The target is a nucleotidyltransferase domain protein from Bacteroidales.

Target sequence: MHHTKQLVMNNSKVIDSIKQVAERVLPKGSLLYLYGSRARGDWHDGSDWDLLLILDKPRLEHEDFNKYSYPFVEMGWDIGEDIRPHAYTKQEWFDGPHAMFYYNVEEDKQVLYGTK

Starting nanobody, numbered sequentially along the chain: DVQLVESGGGLVQAGGSLRLSCAASGFTDNIVAMYWGRQAPGKGREWVSGILVRTEKTYYASSVKGRFTISRDNAKNTLYLQMNNLKPEDTALYYCATMTFRNPATLNLAYYWGQGTQVTVSS

The two are predicted to dock like this:
């Protein structure tokens, strides 16, 4: 996969912007993963940004989307990017039954926010 | 079950206008966002414009800001893109997309796309 200097610089700016939103809105104890092509390095111009948001709470609540996922979508659109957040609780992600998606994400991920 | 159908593309001279429509069906009041993307020959996909359903805020890529206007008709569940002052570099397959709640209890998102409508801008 060949990327120009401009594409690499833009990719890094988006990652920095994602980290900035995470610092602003995510509660302590949250994890944020980048996965998919942007994490693997096989992205092309126009590739989506796949985010996995792992919240340290017993269950997802109706308002969690507006508090924690929505800010990433809005920031992405402010800079012309399609950011796709998916939310789990820590119990759902780490203690649940694991299928291929779990293993693919855990293999590919970059941790953008939080510690295990 | 869910479906997005774009229309309104065609051939237009530079400086002209087109209005794209996207009819959304099969959705159960679970749409978070609707947006337009495009893909030009030999280039990657580009996000063009979006609307967030809850706030009704609209967003535009810098390449189209001031020339394109997104709107939505809630009663018909139809998304529009008014494209003015078209340029040859706007030539692309334009597609409509949604971001929806897959399950209201989990708040996980699903993403749907239409097949697209071709816009060709000649010099």
């Amino acid at each position: 996969m060949h990327h120009t200097k401009q594409l690499v610089m833009n990719n890094s700016k988006v990652i920095d912007s994602i980290k900035q939103v995470a610092e602003r809105v995510l509660p302590k104890g949250s994890l944020l993963y980048l996965y998919g092509s942007r994490a693997r390095g096989d992205w092309h111009d126009g590739s989506d940004w796949d985010l996995l948001l792992i919240l340290d709470k017993p269950r997802l609540e109706h308002e969690d989307f507006n508090k924690y996922s929505y800010p990433f979508v809005e920031m992405g659109w402010d800079i012309g990017e399609d950011i796709r957040p998916h939310a789990y609780t820590k119990q759902e992600w780490f203690d649940g039954p694991h299928a291929m998606f779990y293993y693919n994400v855990e293999e590919d991920k970059q941790v953008l926010y939080g510690t295990k | 079950d869910v479906q997005l159908v774009e229309s309104g593309g065609g051939l237009v001279q530079a400086g002209g206008s087109l209005r794209l429509s996207c009819a959304a069906s099969g959705f159960t009041d679970n749409i978070v966002a609707m947006y337009w993307g495009r893909q030009a020959p030999g280039k990657g996909r580009e996000w063009v414009s979006g609307i967030l359903v809850r706030t009704e805020k609209t967003y535009y890529a810098s390449s189209v800001k001031g020339r394109f206007t997104i709107s939505r008709d809630n009663a018909k569940n139809t998304l529009y893109l008014q494209m003015n002052n078209l340029k040859p570099e706007d030539t692309a397959l334009y597609y409509c997309a949604t971001m929806t709640f897959r399950n209201p209890a989990t708040l996980n998102l699903a993403y749907y796309w239409g097949q697209g409508t071709q816009v060709t801008v000649s010099s």

All structures and binding effects described here were predicted computationally, and none was measured.

## Mutant 1

The nanobody's CDR3 received N to Y at position 108 and Y to D at position 111. N108 had only grazed target H86 and A87, while Y111 lay against target R84.

Predicted affinity was much higher, and this mutant became the template. In a shifted pose, Y108 rested on target H86, D111 formed a salt bridge with target R84, and binder K57 and Y59 gained polar bonds to target D78. Pairing an acid with the arginine plausibly helped, though the mutations were not tested separately.

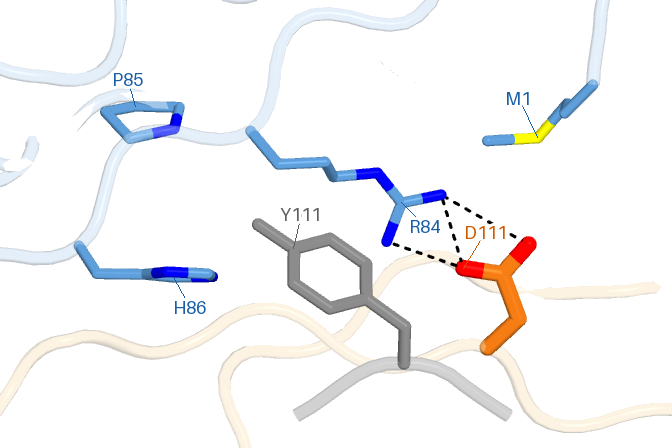
Y to D at position 111 near target R84, P85 and H86, with the old side chain gray, the new one orange and target residues blue. Here and below, any dashes link polar atoms that lie close in one sampled model; the discussion ignores those that don't recur across predictions.

## Mutant 2

The mutations were K to A at position 57 (CDR2) and L to Q at position 109 (CDR3). K57 had formed salt bridges with target E74 and D78, and L109 had touched target F65 and R84.

The mutant ranked far lower and was dropped. The pose moved and A57 made no lasting contact, although Q109 hydrogen-bonded to the backbone of target P85. That bond probably could not repay the lost charge pairing and hydrophobic packing.

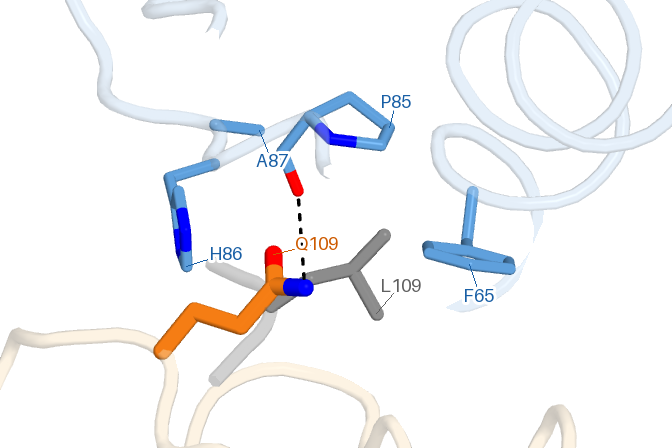
L to Q at position 109 near target F65, P85 and H86, with the old binder overlaid on the new pose.

## Mutant 3

T to N at position 55 (CDR2) came with T to S at position 106 (CDR3). T55 had touched and hydrogen-bonded to target Y70, and T106 had shared a backbone hydrogen bond with target A87.

The modelled interface improved, making this the new template. N55 hydrogen-bonded to target E74 and S106 to target H86, while binder L107 took up the backbone pairing with target A87. CDR3 may have fitted that target strand better, but either mutation could have been responsible.

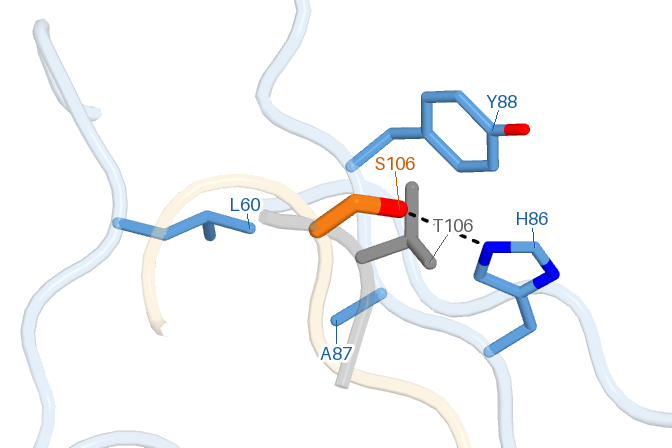
T to S at position 106 near target H86, A87 and Y88.

## Mutant 4

This mutant combined N to S at position 55 with Y to R at position 108. N55 had hydrogen-bonded to target E74, and Y108 had leaned on target H86.

Predicted affinity was essentially unchanged, so the template stayed. S55 bonded to target Y70 instead, and R108 still lay against target H86, which suggested an even exchange at both sites.

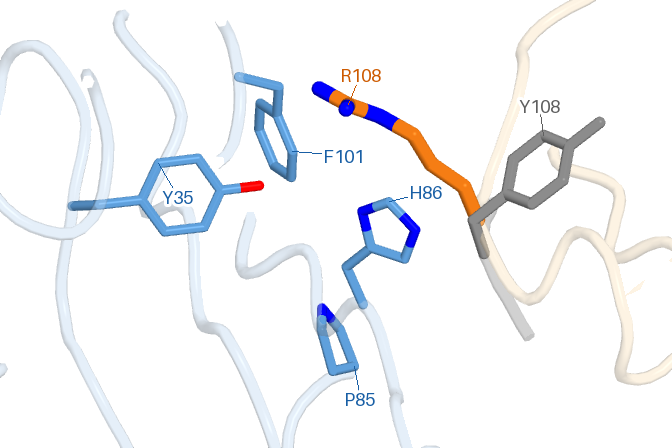
Y to R at position 108 near the target's Y35, P85, H86 and F101.

## Mutant 5

G to I at position 50 (CDR2) accompanied D to Y at position 111. G50 had just brushed target W77, and D111 had paired with target R84.

The mutant ranked far lower and was discarded. No reliable binding pose emerged, so there were no new contacts to read. Crowding beside the tryptophan and removal of the salt bridge were both possible causes.

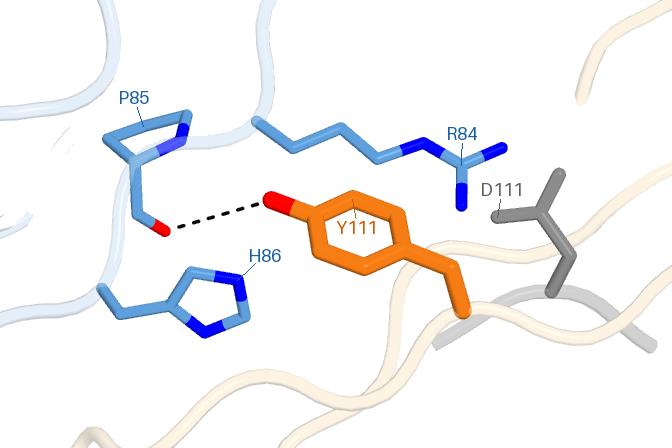
D to Y at position 111, shown with target R84, P85 and H86.

## Mutant 6

CDR3 received L to I at position 109 and D to I at position 111. L109 had contacted target F65 and R84, and D111 had balanced that arginine's charge.

Predicted affinity was lower, and the template was kept. I109 sat against target F65 and P85, and I111 against target R84. Isoleucine cannot form a salt bridge, so the missing charge was a likely cost, though branching at position 109 may also have mattered.

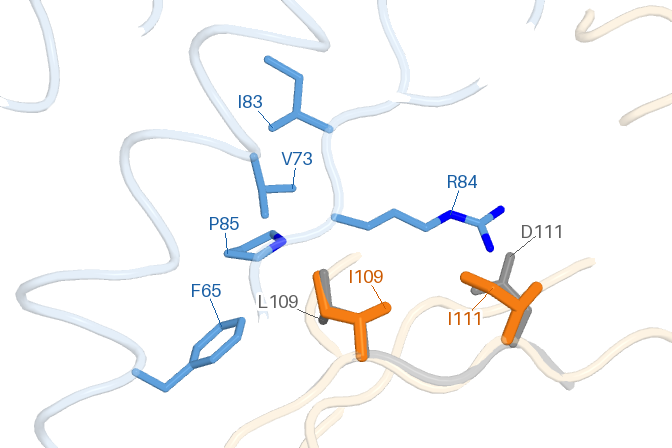
L to I at position 109 and D to I at position 111 near target F65, R84 and P85.

## Mutant 7

Here the CDR3 mutations were F to L at position 101 and Y to R at position 108. F101 had covered target H62 and F65, and Y108 had touched target H86.

The mutant ranked about level with the template and did not replace it. L101 retained target F65, R108 hydrogen-bonded to target Y88, and binder M99 reached target V73 and R84. These gains may have offset binder L107's lost backbone bond.

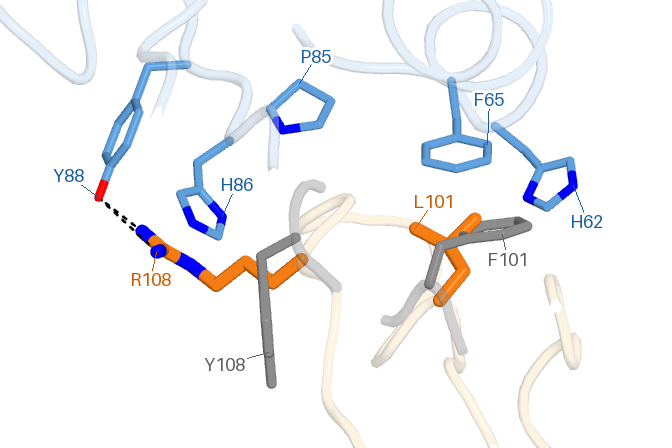
F to L at position 101 and Y to R at position 108 near target H62, F65, H86 and Y88.

## Mutant 8

CDR2 received G to K at position 50 and Y to D at position 59. G50 had scarcely reached target W77, whereas Y59 lay across target W77 and D78 and hydrogen-bonded to the latter.

The modelled interface deteriorated sharply, and neither mutation was kept. K50 met target W77, but binder Y35 and M99 lost it, and D59 found no stable partner. Replacing a ring with an acid beside an acidic helix was probably unfavorable, and lysine may have added crowding.

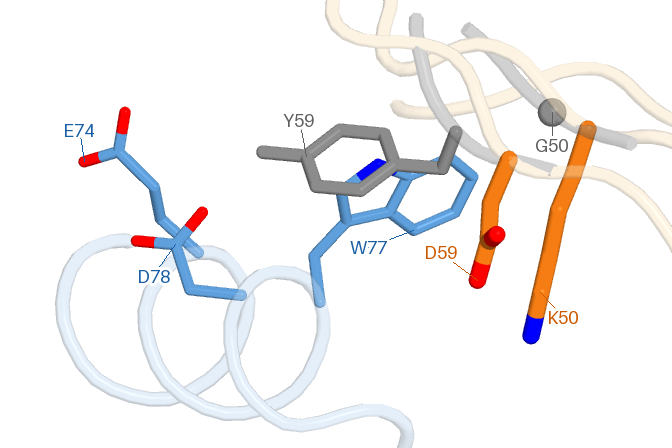
Y to D at position 59 and G to K at position 50 near target E74, W77 and D78.

## Mutant 9

R to I at position 54 (CDR2) was paired with F to L at position 101. R54 had rested on target Y70, and F101 on target H62 and F65.

Predicted affinity hardly moved, leaving the template in place. I54 still touched target Y70 and L101 still touched target F65, so aliphatic side chains seemed adequate against these rings in this combination.

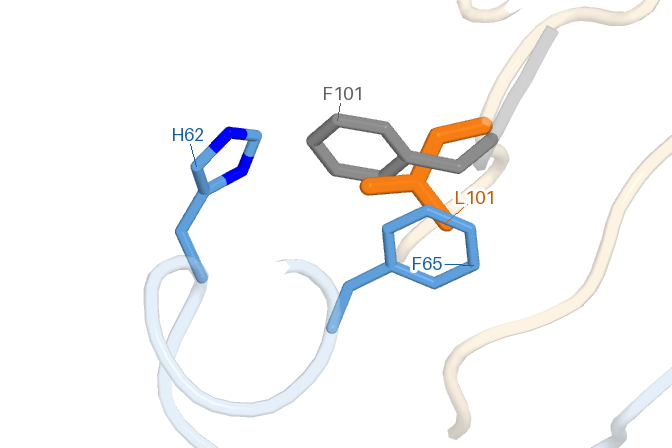
F to L at position 101 near target H62 and F65.

## Mutant 10

The mutations were A to M at position 33 (CDR1) and L to F at position 52 (CDR2). Both original residues had contacted target W77, with L52 also touching target E74.

Predicted affinity was much lower, and the mutant was set aside. M33 kept target W77, and F52 spread across target Y70, V73, E74 and W77. The contacts alone did not explain the drop, but the larger side chains may have overfilled a snug site.

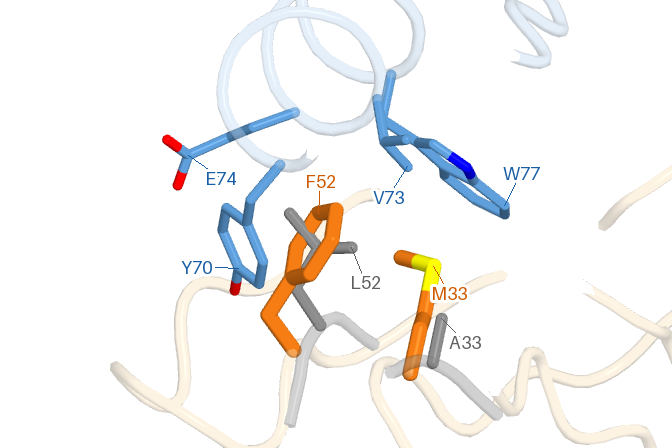
L to F at position 52 and A to M at position 33 near target Y70, V73, E74 and W77.

## Mutant 11

This mutant joined R to I at position 54 with Y to R at position 108. R54 had lain against target Y70, and Y108 against target H86.

It ranked far below the template, which stayed. R108 formed a salt bridge with target E92, but I54 only skimmed target N66, and binder K57 and Y59 lost their bonds to target D78. Each mutation had been tolerated in other pairings, so together they may have pulled CDR2 from its favored fit.

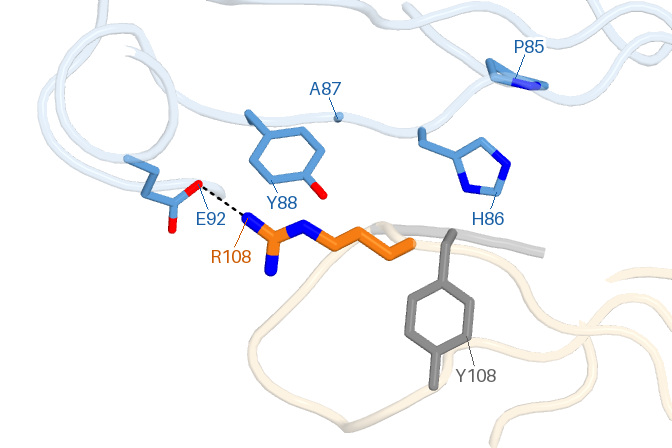
Y to R at position 108 near target H86, Y88 and E92.

## Mutant 12

CDR1 received A to Y at position 33 and M to L at position 34. A33 had sat against target W77, which M34 hardly reached.

The modelled interface deteriorated greatly, and the mutant was dropped. Y33 contacted target W77, binder Y35 no longer did, and L34 made no persistent contact. As with methionine, extra bulk at position 33 was the likely problem, although it was never tested alone.

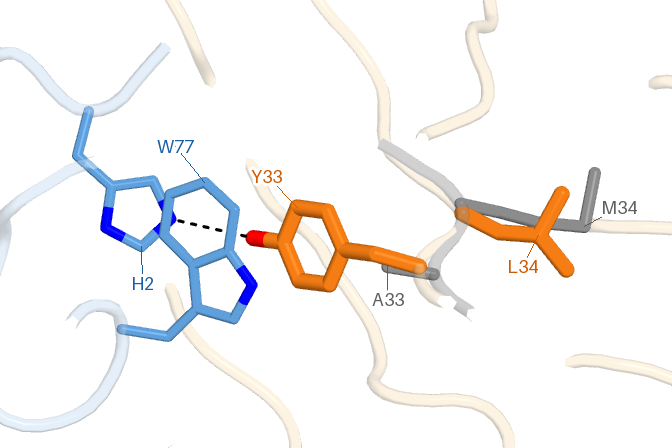
A to Y at position 33 and M to L at position 34 near target H2 and W77.

## Mutant 13

R to H at position 54 came with K to N at position 57. R54 had touched target Y70, and K57 had bridged target E74 and D78.

Predicted affinity was far lower, so the template remained. H54 hydrogen-bonded to target N66 and N57 to target E74, but the lysine's salt bridges disappeared, as did binder Y59's bond to target D78. Neutral hydrogen bonds appeared to be poor substitutes for a positive charge at this acidic patch.

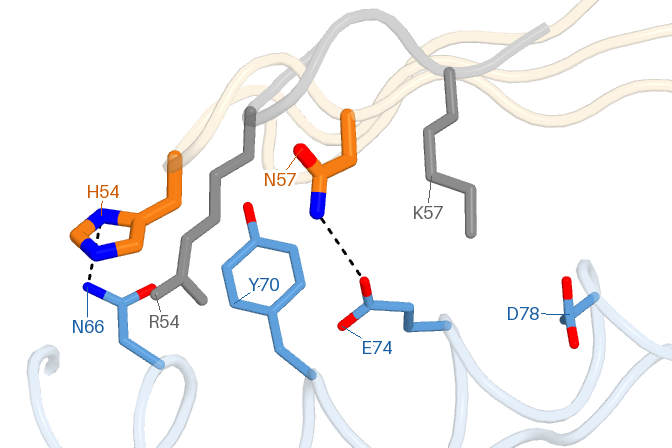
R to H at position 54 and K to N at position 57 near target N66, Y70, E74 and D78.

## Mutant 14

The mutations were F to L at position 101 and Y to L at position 108. F101 had contacted target H62 and F65, and Y108 had contacted target H86.

The ranking was much the same, and the template was retained. L101 stayed on target F65 and L108 on target H86, though binder L107 lost its backbone bond. Neither position seemed to require an aromatic ring.

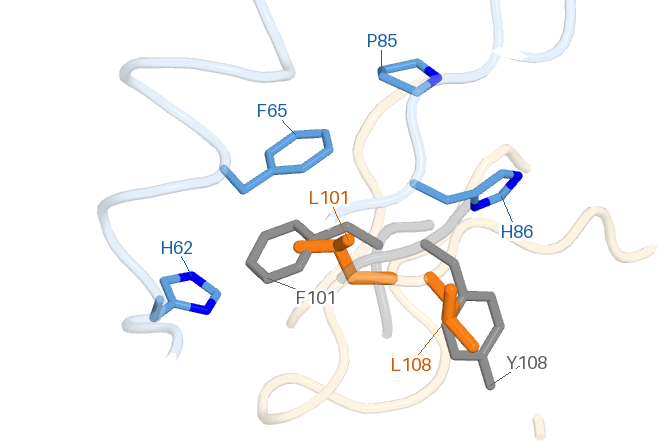
F to L at position 101 and Y to L at position 108 near target H62, F65 and H86.

## Mutant 15

CDR2 received R to W at position 54 and K to H at position 57. R54 had leaned on target Y70, and K57 had paired with target E74 and D78.

This mutant ranked much lower and was not kept. W54 preserved the contact with target Y70, but H57 had no consistent partner, and binder Y59 lost its bond to target D78. Histidine is shorter than lysine and mostly neutral, which again pointed to the missing charge.

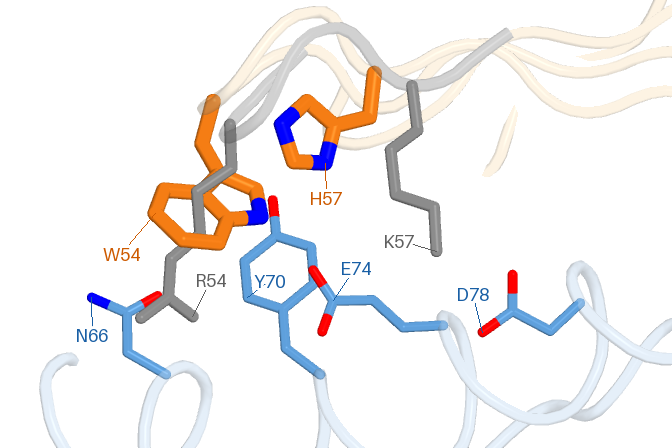
R to W at position 54 and K to H at position 57 near target Y70, E74 and D78.

## Mutant 16

F to V at position 101 accompanied L to Y at position 107 in CDR3. F101 had touched target H62 and F65, while L107 had nestled among target L60, D64, F65 and A87.

Predicted affinity held roughly steady, and the template stayed. V101 kept target F65. Y107 lay along target L60, E61 and H62, hydrogen-bonded to that histidine's backbone and preserved the backbone pairing with target A87. This edge of the site apparently had room for a ring.

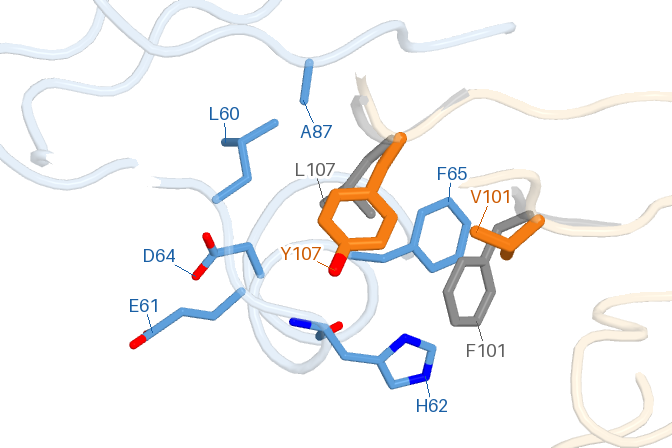
L to Y at position 107 and F to V at position 101 near target L60, H62, F65 and A87.

## Mutant 17

This mutant carried G to I at position 50 and R to I at position 54. G50 had made only glancing contact with target W77, and R54 had rested on target Y70.

The modelled interface deteriorated severely, and both mutations were discarded. In a shifted pose, I50 met target W77 while binder A33 and L52 lost it, and I54 moved to target H62. A large side chain at position 50 probably pushed the tryptophan out of its seat.

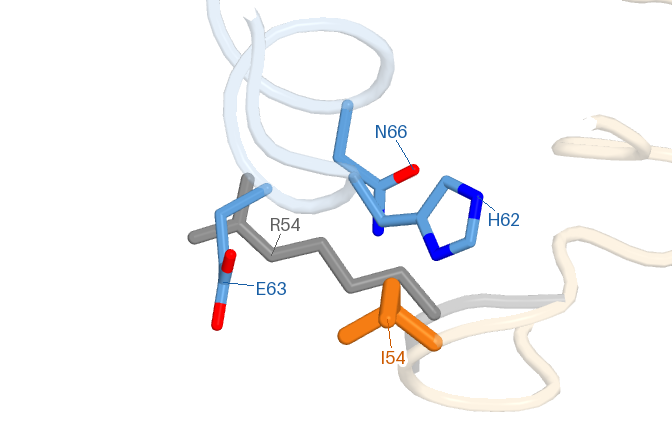
R to I at position 54 near target H62, E63 and N66, with the old binder overlaid on the new pose.

## Mutant 18

L to W at position 52 was combined with R to Q at position 54. L52 had contacted target E74 and W77, and R54 had contacted target Y70.

Predicted affinity was much lower, and the template stood. W52 spanned target Y70, V73, E74 and W77, Q54 only grazed target N66, and binder K57 lost its salt bridge to target D78. As with phenylalanine, a ring at position 52 may have been too bulky despite touching more of the helix.

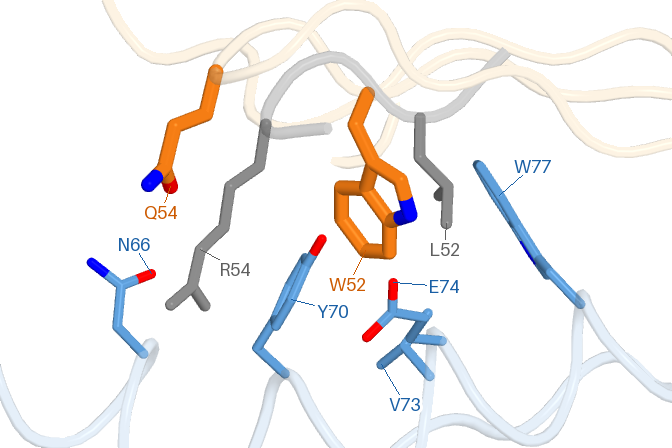
L to W at position 52 and R to Q at position 54 near target N66, Y70, E74 and W77.

## What the predictions favored

The best design was mutant 3, which ranked far higher than the starting nanobody. It carried T to N at position 55, T to S at position 106, N to Y at position 108 and Y to D at position 111.

Final sequence: DVQLVESGGGLVQAGGSLRLSCAASGFTDNIVAMYWGRQAPGKGREWVSGILVRNEKTYYASSVKGRFTISRDNAKNTLYLQMNNLKPEDTALYYCATMTFRNPASLYLADYWGQGTQVTVSS

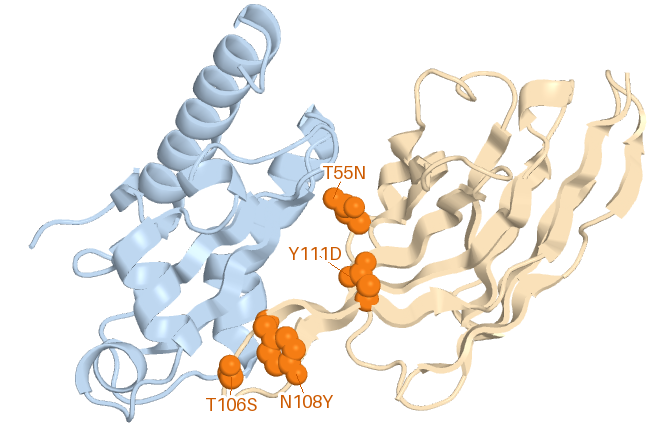
The final complex, with the target pale blue, the binder pale orange and side chains that differ from the start as orange spheres.

Because mutations came in pairs, the preferences of single positions remained inferences. The predictions favored complementary charges, with binder K57 facing target E74 and D78 and binder D111 facing target R84. They also favored a close fit around target W77, built from the binder's small A33 and G50, aliphatic L52 and M99, and aromatic Y35, W47 and Y59. Binder N55 and S106 added hydrogen bonds, while L107 and L109 supplied hydrophobic contact with target F65.

Binder position 101 accepted smaller hydrophobic residues, 55 accepted serine and 107 accepted tyrosine. Positions 54 and 108 tolerated some changes, but not I54 together with R108. Above all, the predictions favored avoiding extra bulk at positions 33, 50 and 52, an acid in place of Y59, and loss of the charge at position 57 or 111.